Interviewer: The target is a flavoprotein, or possibly one domain of it: MHQYEAESTKRWSGIVTAFDGFVLLSPQYNWGYPAVLKNALDTLYAEWRGKPVSMVTYGGHGGFQAALALGLVVRGLHMRPLATNPQITISEQATDERGQLIDADALLEPYRPSFLALGKEFLSSGKD

The starting binder is a nanobody, numbered sequentially along its chain: EVQLVESGGGLVQAGGSLRLSCVASGIIFSFSTFAWYRQPPGNERDWVATINQYGTTEADSVKGRFTVSRDNAKNTLYLQMNSLEPEDTATYYCWDQRRVIWGQGTLVTVSS

The two are predicted to dock like this:
């Protein structure tokens, strides 16, 4: 049992402990990922070890730099990065004047094969 | 234009081996994620294997028999298929994850 003093950290630890694997969903900001995601990962340590993880990133070029950066972090936490890490390209044509997605289903449909593959990777990881 | 072209399919006897190739043109191959999928006759495309810059993962149904690899200098992705079974009969497709591009496919027929 980890000795955390803050109630918010104890709650977060309990949540992470309850799951066998994770998807990190992140926008790309300045070739990186948001500071709040880094904080959530950094707050715990042992709770992540050995668990499969995939990074799902999005941005003008699929958020691939954010995915690379997150890849280093999850390896430092001794997680098990999966091979499929969907990188969703959001073009200017995909958003309206307020920056909202015009048609999320149409945007995501081409990535369906990647998400199906990811699901199978998670299931396979549970058998190791 | 960006293209993926599969080759190496054909008729093979059960227990045999084949090596499929997928040549990518018009892209920088390094740091890309590629996958192989297959479509058995009358069925949906099904995931076979994924490769990225860190490693590979294969579907349970082919683990130990199929190996995915790549040659970055030749912009070529490979699928080595050993111990082939009739159930492996399918059209095999190469997939570029980021660009969301399929190749045209190469047919593998495994006879009993």
């Amino acid at each position: 049992m980890h000795q955390y003093e803050a109630e918010s950290t104890k709650r977060w630890s309990g949540i992470v402990t309850a799951f066998d694997g994770f998807v990190l969903l992140s926008p790309q900001y300045n070739w990186g990922y948001p500071a709040v995601l880094k904080n959530a990962l950094d707050t715990l340590y042992a709770e992540w070890r050995g668990k499969p993880v995939s990074m799902v990133t999005y941005g003008g070029h699929g958020g691939f730099q954010a995915a690379l950066a997150l890849g280093l972090v999850v390896r430092g936490l001794h997680m098990r990065p999966l091979a499929t890490n969907p990188q969703i390209t959001i073009s200017e044509q995909a958003t309206d004047e307020r920056g909202q997605l015009i048609d999320a289903d149409a945007l995501l449909e081409p990535y369906r094969p990647s998400f199906l593959a990811l699901g199978k990777e998670f299931l396979s990881s549970g058998k190791d | 234009e960006v293209q993926l072209v599969e080759s190496g399919g054909g008729l093979v006897q059960a227990g045999g081996s084949l090596r499929l190739s997928c040549v990518a043109s018009g892209i920088i191959f390094s740091f890309s994620t590629f996958a192989w999928y297959r479509q058995p006759p009358g069925n949906e495309r099904d995931w076979v294997a994924t490769i990225n810059q860190y490693g590979t993962t294969e579907a349970d149904s082919v683990k130990g028999r199929f190996t995915v690899s790549r040659d970055n200098a030749k912009n070529t992705l490979y699928l080595q298929m050993n111990s082939l079974e009739p159930e492996d009969t399918a059209t095999y497709y190469c997939w570029d994850q980021r660009r969301v591009i399929w190749g045209q496919g190469t047919l593998v027929t495994v006879s009993s």

Designer: All structures and binding changes here are computed predictions, not measurements.

Interviewer: Does Gln97 to Phe, in the binder's CDR3, reduce predicted affinity?

Designer: Yes, it seems to fall sharply. Gln97 hydrogen-bonds to the backbone of target Asn85 and rests against Pro86. A phenyl ring cannot make that bond, which may be why the variant finds no reliable placement.

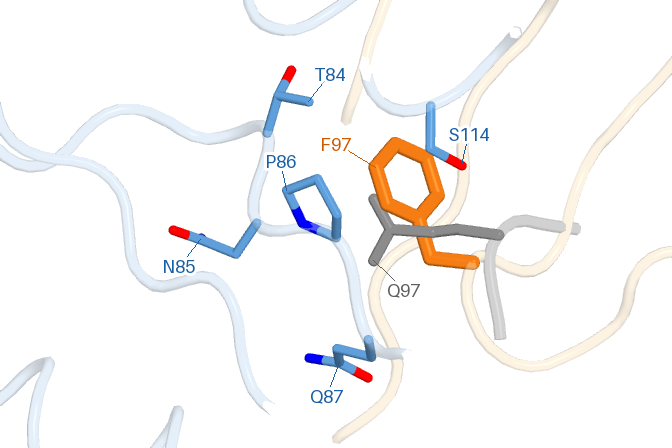
Gln97 to Phe near target Asn85 and Pro86, with the old side chain gray, the new one orange and target residues blue. Only one of the repeated predictions is pictured each time, with dashes for its possible hydrogen bonds; some don't hold up in repeat predictions, and the text doesn't count them.

Interviewer: After the CDR2 mutation Asn52 to Arg, does modelled binding go down?

Designer: Yes, a long way. Asn52 hydrogen-bonds to the backbone of target Ala83. Arginine may be too long to do the same, and its complex is uncertain.

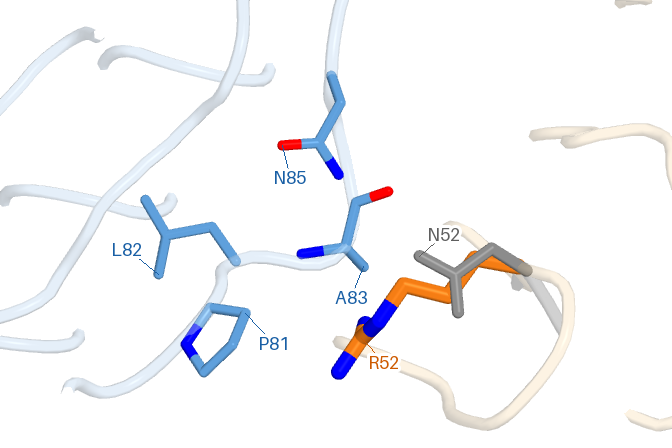
Asn52 to Arg, laid onto the earlier design's pose, near target Leu82, Ala83 and Asn85.

Interviewer: How does Asn52 to Tyr affect recognition of the target?

Designer: Predicted recognition suffers badly, again without a dependable arrangement. Both replacements are larger than asparagine, suggesting that this stretch of target backbone suits a short polar partner.

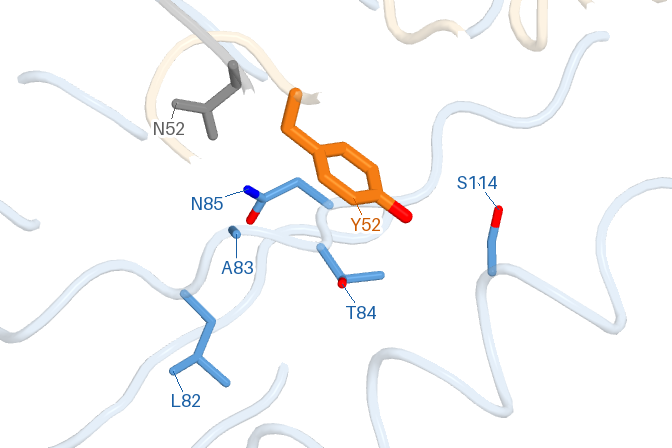
Asn52 to Tyr near target Ala83, Thr84 and Asn85.

Interviewer: Is Thr57 to Ile, also in CDR2, likely to hurt the interaction?

Designer: Yes, it likely hurts a great deal. Thr57 lies against target Ala83 and Glu121 and hydrogen-bonds to the latter. Isoleucine removes the hydroxyl and adds bulk. With the variant's position unresolved, either could be responsible.

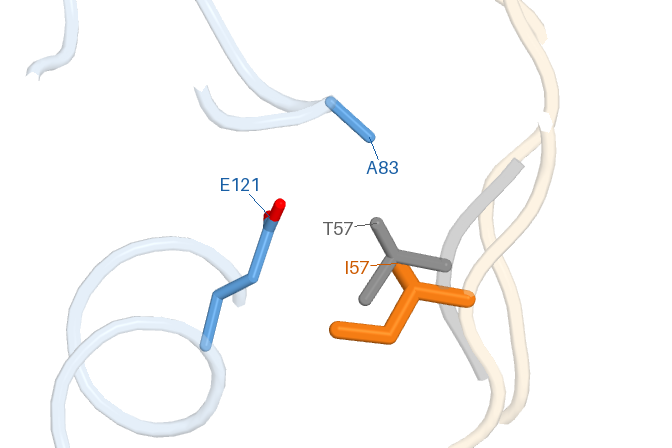
Thr57 to Ile near target Ala83 and Glu121.

Interviewer: Is Thr50 to Val, in CDR2, expected to keep, gain or lose binding?

Designer: It is likely to lose binding. Thr50 contacts target Ala83 and hydrogen-bonds to Thr84. The variant cannot be placed with certainty, but valine has nearly the same shape, which points to the missing hydroxyl.

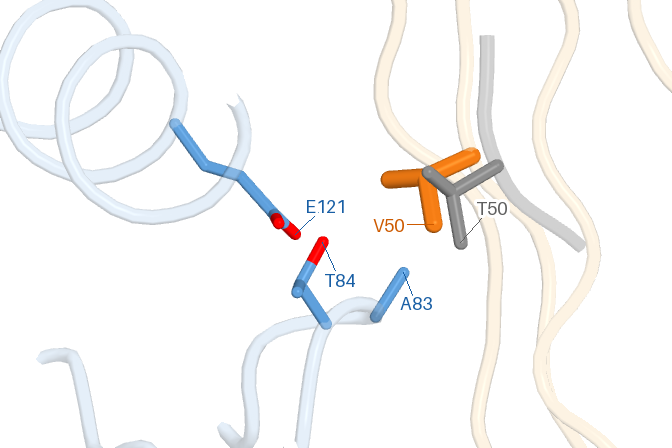
Thr50 to Val near target Ala83, Thr84 and Glu121.

Interviewer: Does Thr57 to Leu reduce predicted affinity?

Designer: Yes, it seems to drop steeply, and no convincing complex emerges. Like isoleucine, leucine brings a larger, greasy group to the spot beside target Ala83 and Glu121, so shifting the branch point offers no rescue.

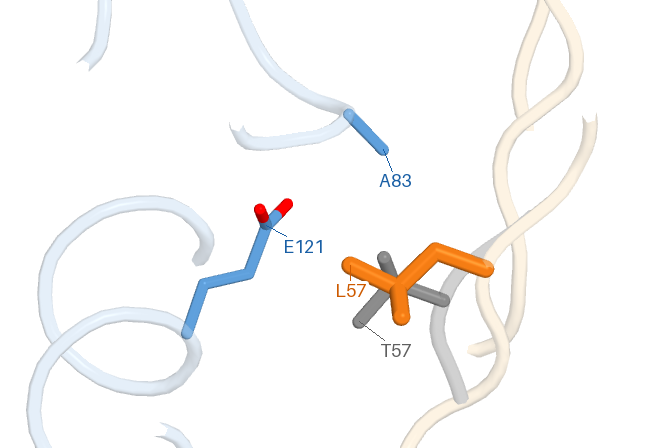
Thr57 to Leu near target Ala83 and Glu121.

Interviewer: After Tyr54 to Glu, in CDR2, does modelled binding go down?

Designer: Yes, severely. Tyr54 leans against target Arg75. Glutamate could in principle pair with that positive charge, but the binding geometry becomes uncertain. The ring's broad surface may matter more than charge.

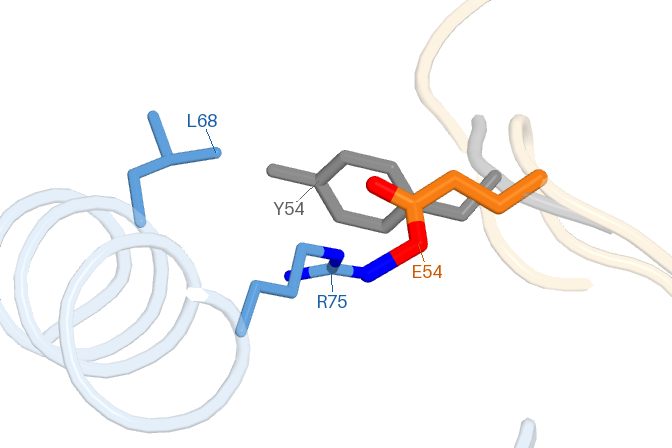
Tyr54 to Glu near target Leu68 and Arg75.

Interviewer: What does Tyr54 to Leu do to recognition?

Designer: Predicted recognition suffers, though less than with glutamate. Leucine still meets target Arg75, while the binder's Lys63 loses its hydrogen bond to target Ser124. A flat ring perhaps fits arginine better than a branched chain does.

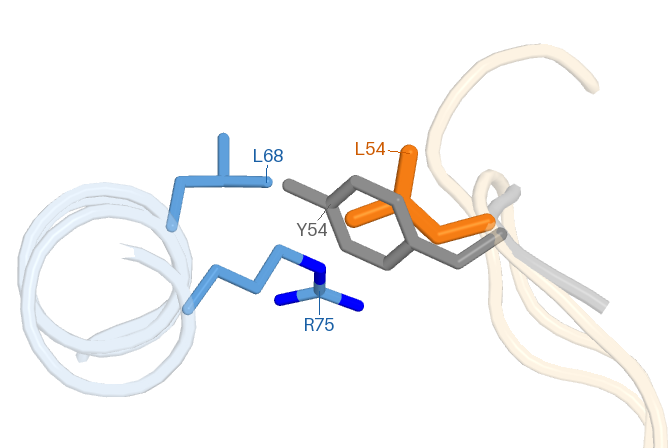
Tyr54 to Leu near target Leu68 and Arg75.

Interviewer: Is Gln97 to Thr likely to hurt the interaction?

Designer: Yes, it likely does serious harm, leaving no trustworthy complex. Threonine is polar but may be too short to reach the backbone of target Asn85. Together with the phenylalanine result, that suggests both reach and hydrogen bonding matter.

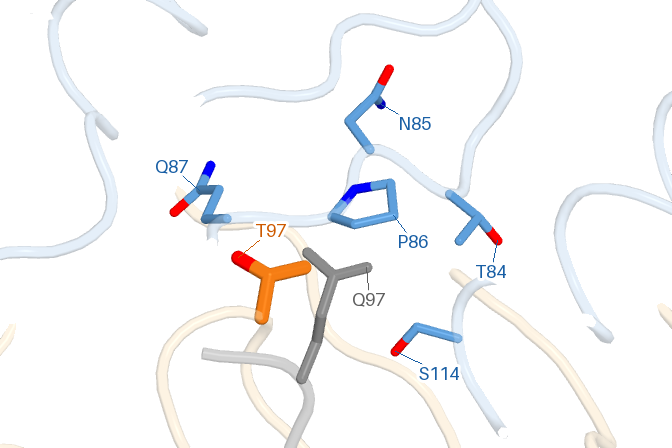
Gln97 to Thr near target Asn85, Pro86 and Gln87.

Interviewer: Is Thr33 to Val, in CDR1, expected to keep, gain or lose binding?

Designer: It is likely to gain a great deal. Thr33 only grazes target Ala83, and valine just brushes Ala83 and Gln87. Elsewhere, the binder's Phe31 now meets target Phe64, its Gln53 meets target Leu68, and its Tyr54 hydrogen-bonds to Leu68's backbone. Swapping a hydroxyl for a methyl may help the loops settle against this helix, though valine's own contacts explain little. The parent sequence now carries Val33.

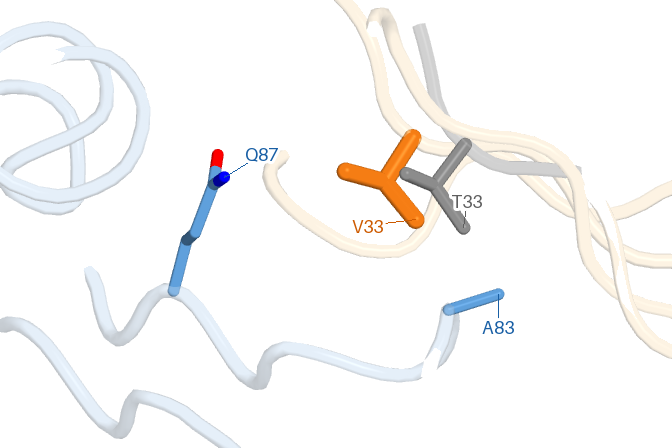
Thr33 to Val near target Ala83 and Gln87.

Interviewer: Does Thr57 to Trp reduce predicted affinity?

Designer: Yes, it seems to plunge. In this parent sequence, Thr57 touches target Ala83 and Glu121 without the earlier hydrogen bond. Tryptophan yields no credible fit, so crowding looks like the common problem with large residues here.

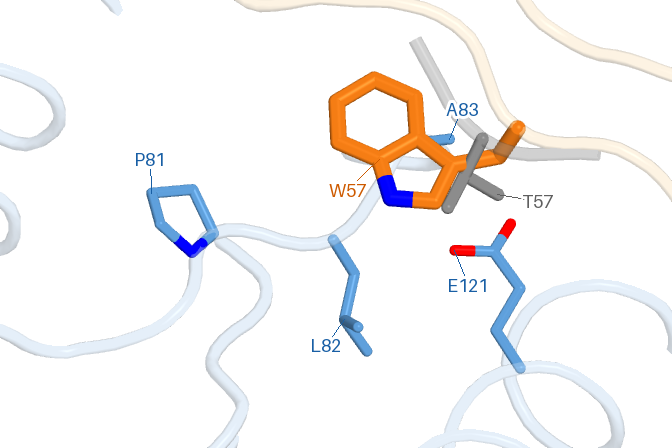
Thr57 to Trp near target Leu82, Ala83 and Glu121.

Interviewer: After Phe31 to Gly, in CDR1, does modelled binding go down?

Designer: Yes, drastically. Phe31 sits against the target's hydrophobic Phe64 and Leu68. Glycine removes that ring and may loosen the loop, and the binder's placement becomes doubtful.

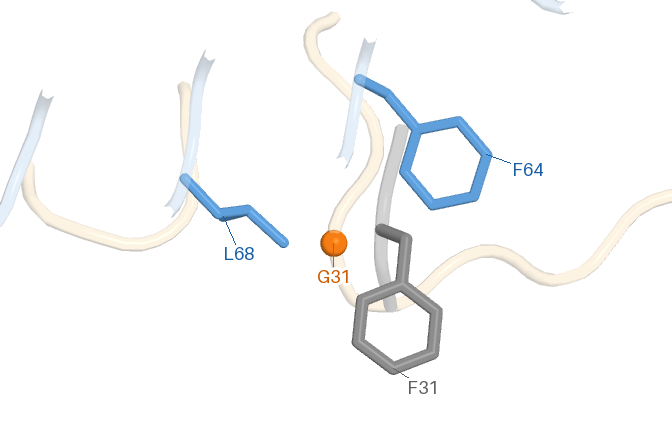
Phe31 to Gly near target Phe64 and Leu68.

Interviewer: How does Thr57 to Ala affect recognition?

Designer: Predicted recognition improves. Alanine keeps the contact with target Glu121 and gives up Ala83, while the backbone of binder Arg98 loses a hydrogen bond to target Thr89. Those losses don't explain a gain, but all the substitutions here fit a cramped site where small size counts for more than a hydroxyl. Ala57 joins Val33 in the parent sequence.

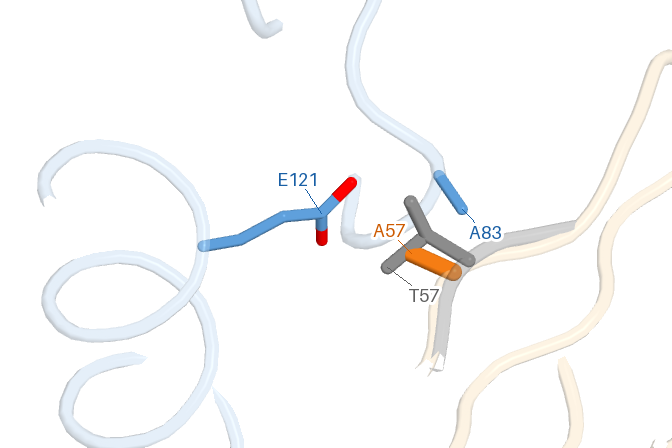
Thr57 to Ala near target Ala83 and Glu121.

Interviewer: Is Gln53 to Phe, in CDR2, likely to hurt the interaction?

Designer: No, it is predicted to help. Both residues contact target Leu68, but a nonpolar ring is plausibly the better match for leucine. The binder's CDR3 adjusts too: Arg98's backbone hydrogen-bonds to target Thr89 and Tyr111, Trp95 trades its hydrogen bond with target Ser114 for close contact, and Gln97 leaves that serine. Phe53 is carried forward.

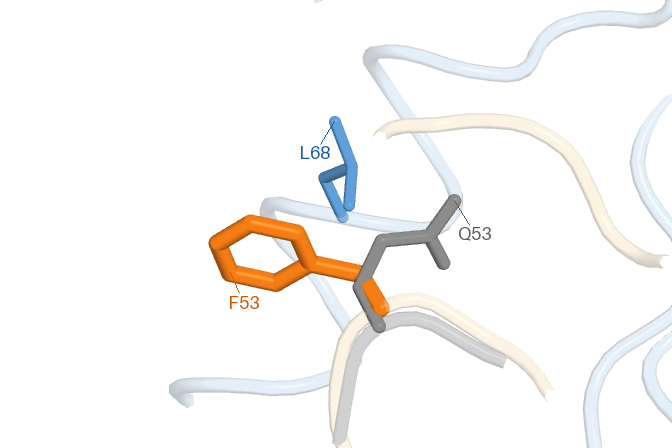
Gln53 to Phe near target Leu68.

Interviewer: Is Tyr54 to Asp expected to keep, gain or lose binding?

Designer: It is likely to lose binding. By now Tyr54 spans target Leu68, Gly71, Leu72 and Arg75 and hydrogen-bonds to Leu68's backbone. Aspartate forms a salt bridge with Arg75 but abandons the rest, apparently a poor trade.

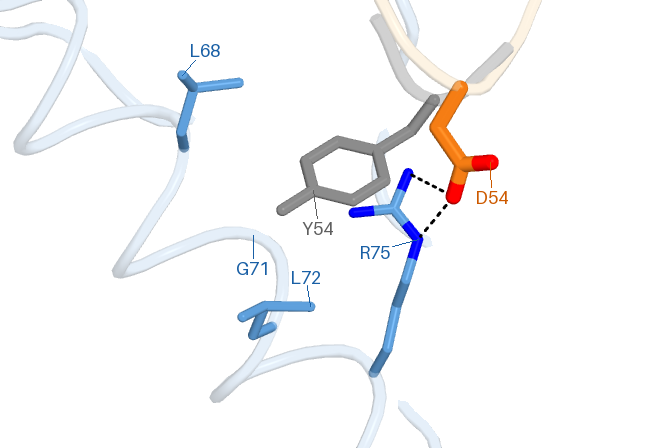
Tyr54 to Asp near target Leu68, Gly71, Leu72 and Arg75.

Interviewer: Does Phe31 to Gly reduce predicted affinity in the current parent sequence?

Designer: No, affinity seems steady. Glycine only skims target Phe64, Leu68 and Gln87, but binder Val33 now presses against target Asn85 and Gln87, and binder Gln97 returns to target Ser114. Ala57 and Phe53 have both arrived since the earlier trial of this mutation, so neither alone can be credited with the tolerance. The parent sequence keeps Phe31.

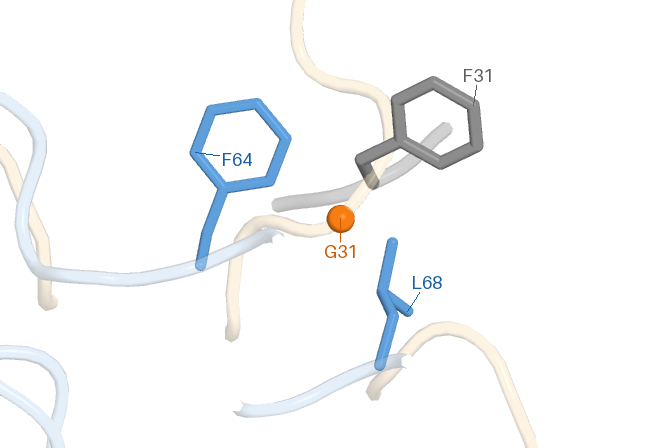
Phe31 to Gly near target Phe64 and Leu68.

Interviewer: Which design comes out best overall?

Designer: The one combining Thr33 to Val, Gln53 to Phe and Thr57 to Ala. Its modelled interface is confident, and it is predicted to bind far better than the starting nanobody: EVQLVESGGGLVQAGGSLRLSCVASGIIFSFSVFAWYRQPPGNERDWVATINFYGTAEADSVKGRFTVSRDNAKNTLYLQMNSLEPEDTATYYCWDQRRVIWGQGTLVTVSS

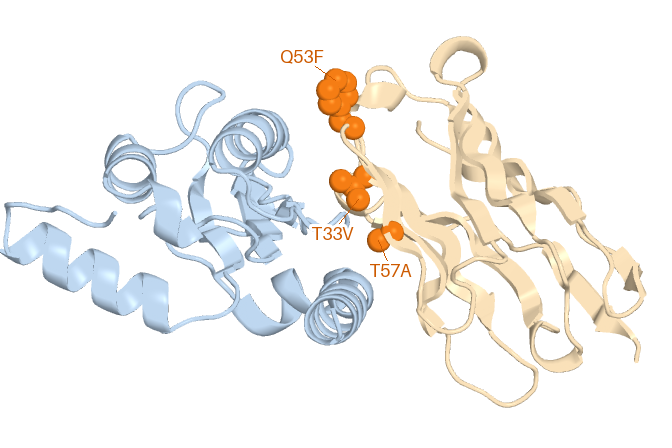
The whole final complex, with the target pale blue, the binder pale orange and side chains that differ from the start as orange spheres.

Interviewer: What does this target want from a binder?

Designer: The predictions favor aromatic cover for the target helix running from Phe64 to Arg75, supplied by binder Phe53, Tyr54 and Phe31, although Phe31's importance depends on the surrounding sequence. Along target Ala83 to Gln87, they favor well-sized polar partners: the binder's Thr50, Asn52 and Gln97. Valine suits binder position 33, and tiny alanine suits 57.

The modelled interface also rests on untested positions. Binder Tyr37, Trp47, Trp95, Val100 and Trp102 cover the target helix from Pro110 to Glu121, binder Arg98 meets target Phe64 and Gln87, and binder Asp46 and Asp60 form salt bridges with target Lys120 and Lys127.

The predictions argue against bulk at binder positions 52 and 57, removing the hydroxyl at 50, placing a short or nonpolar side chain at 97, and trading the ring at 54 for leucine or an acid, even one that pairs with target Arg75.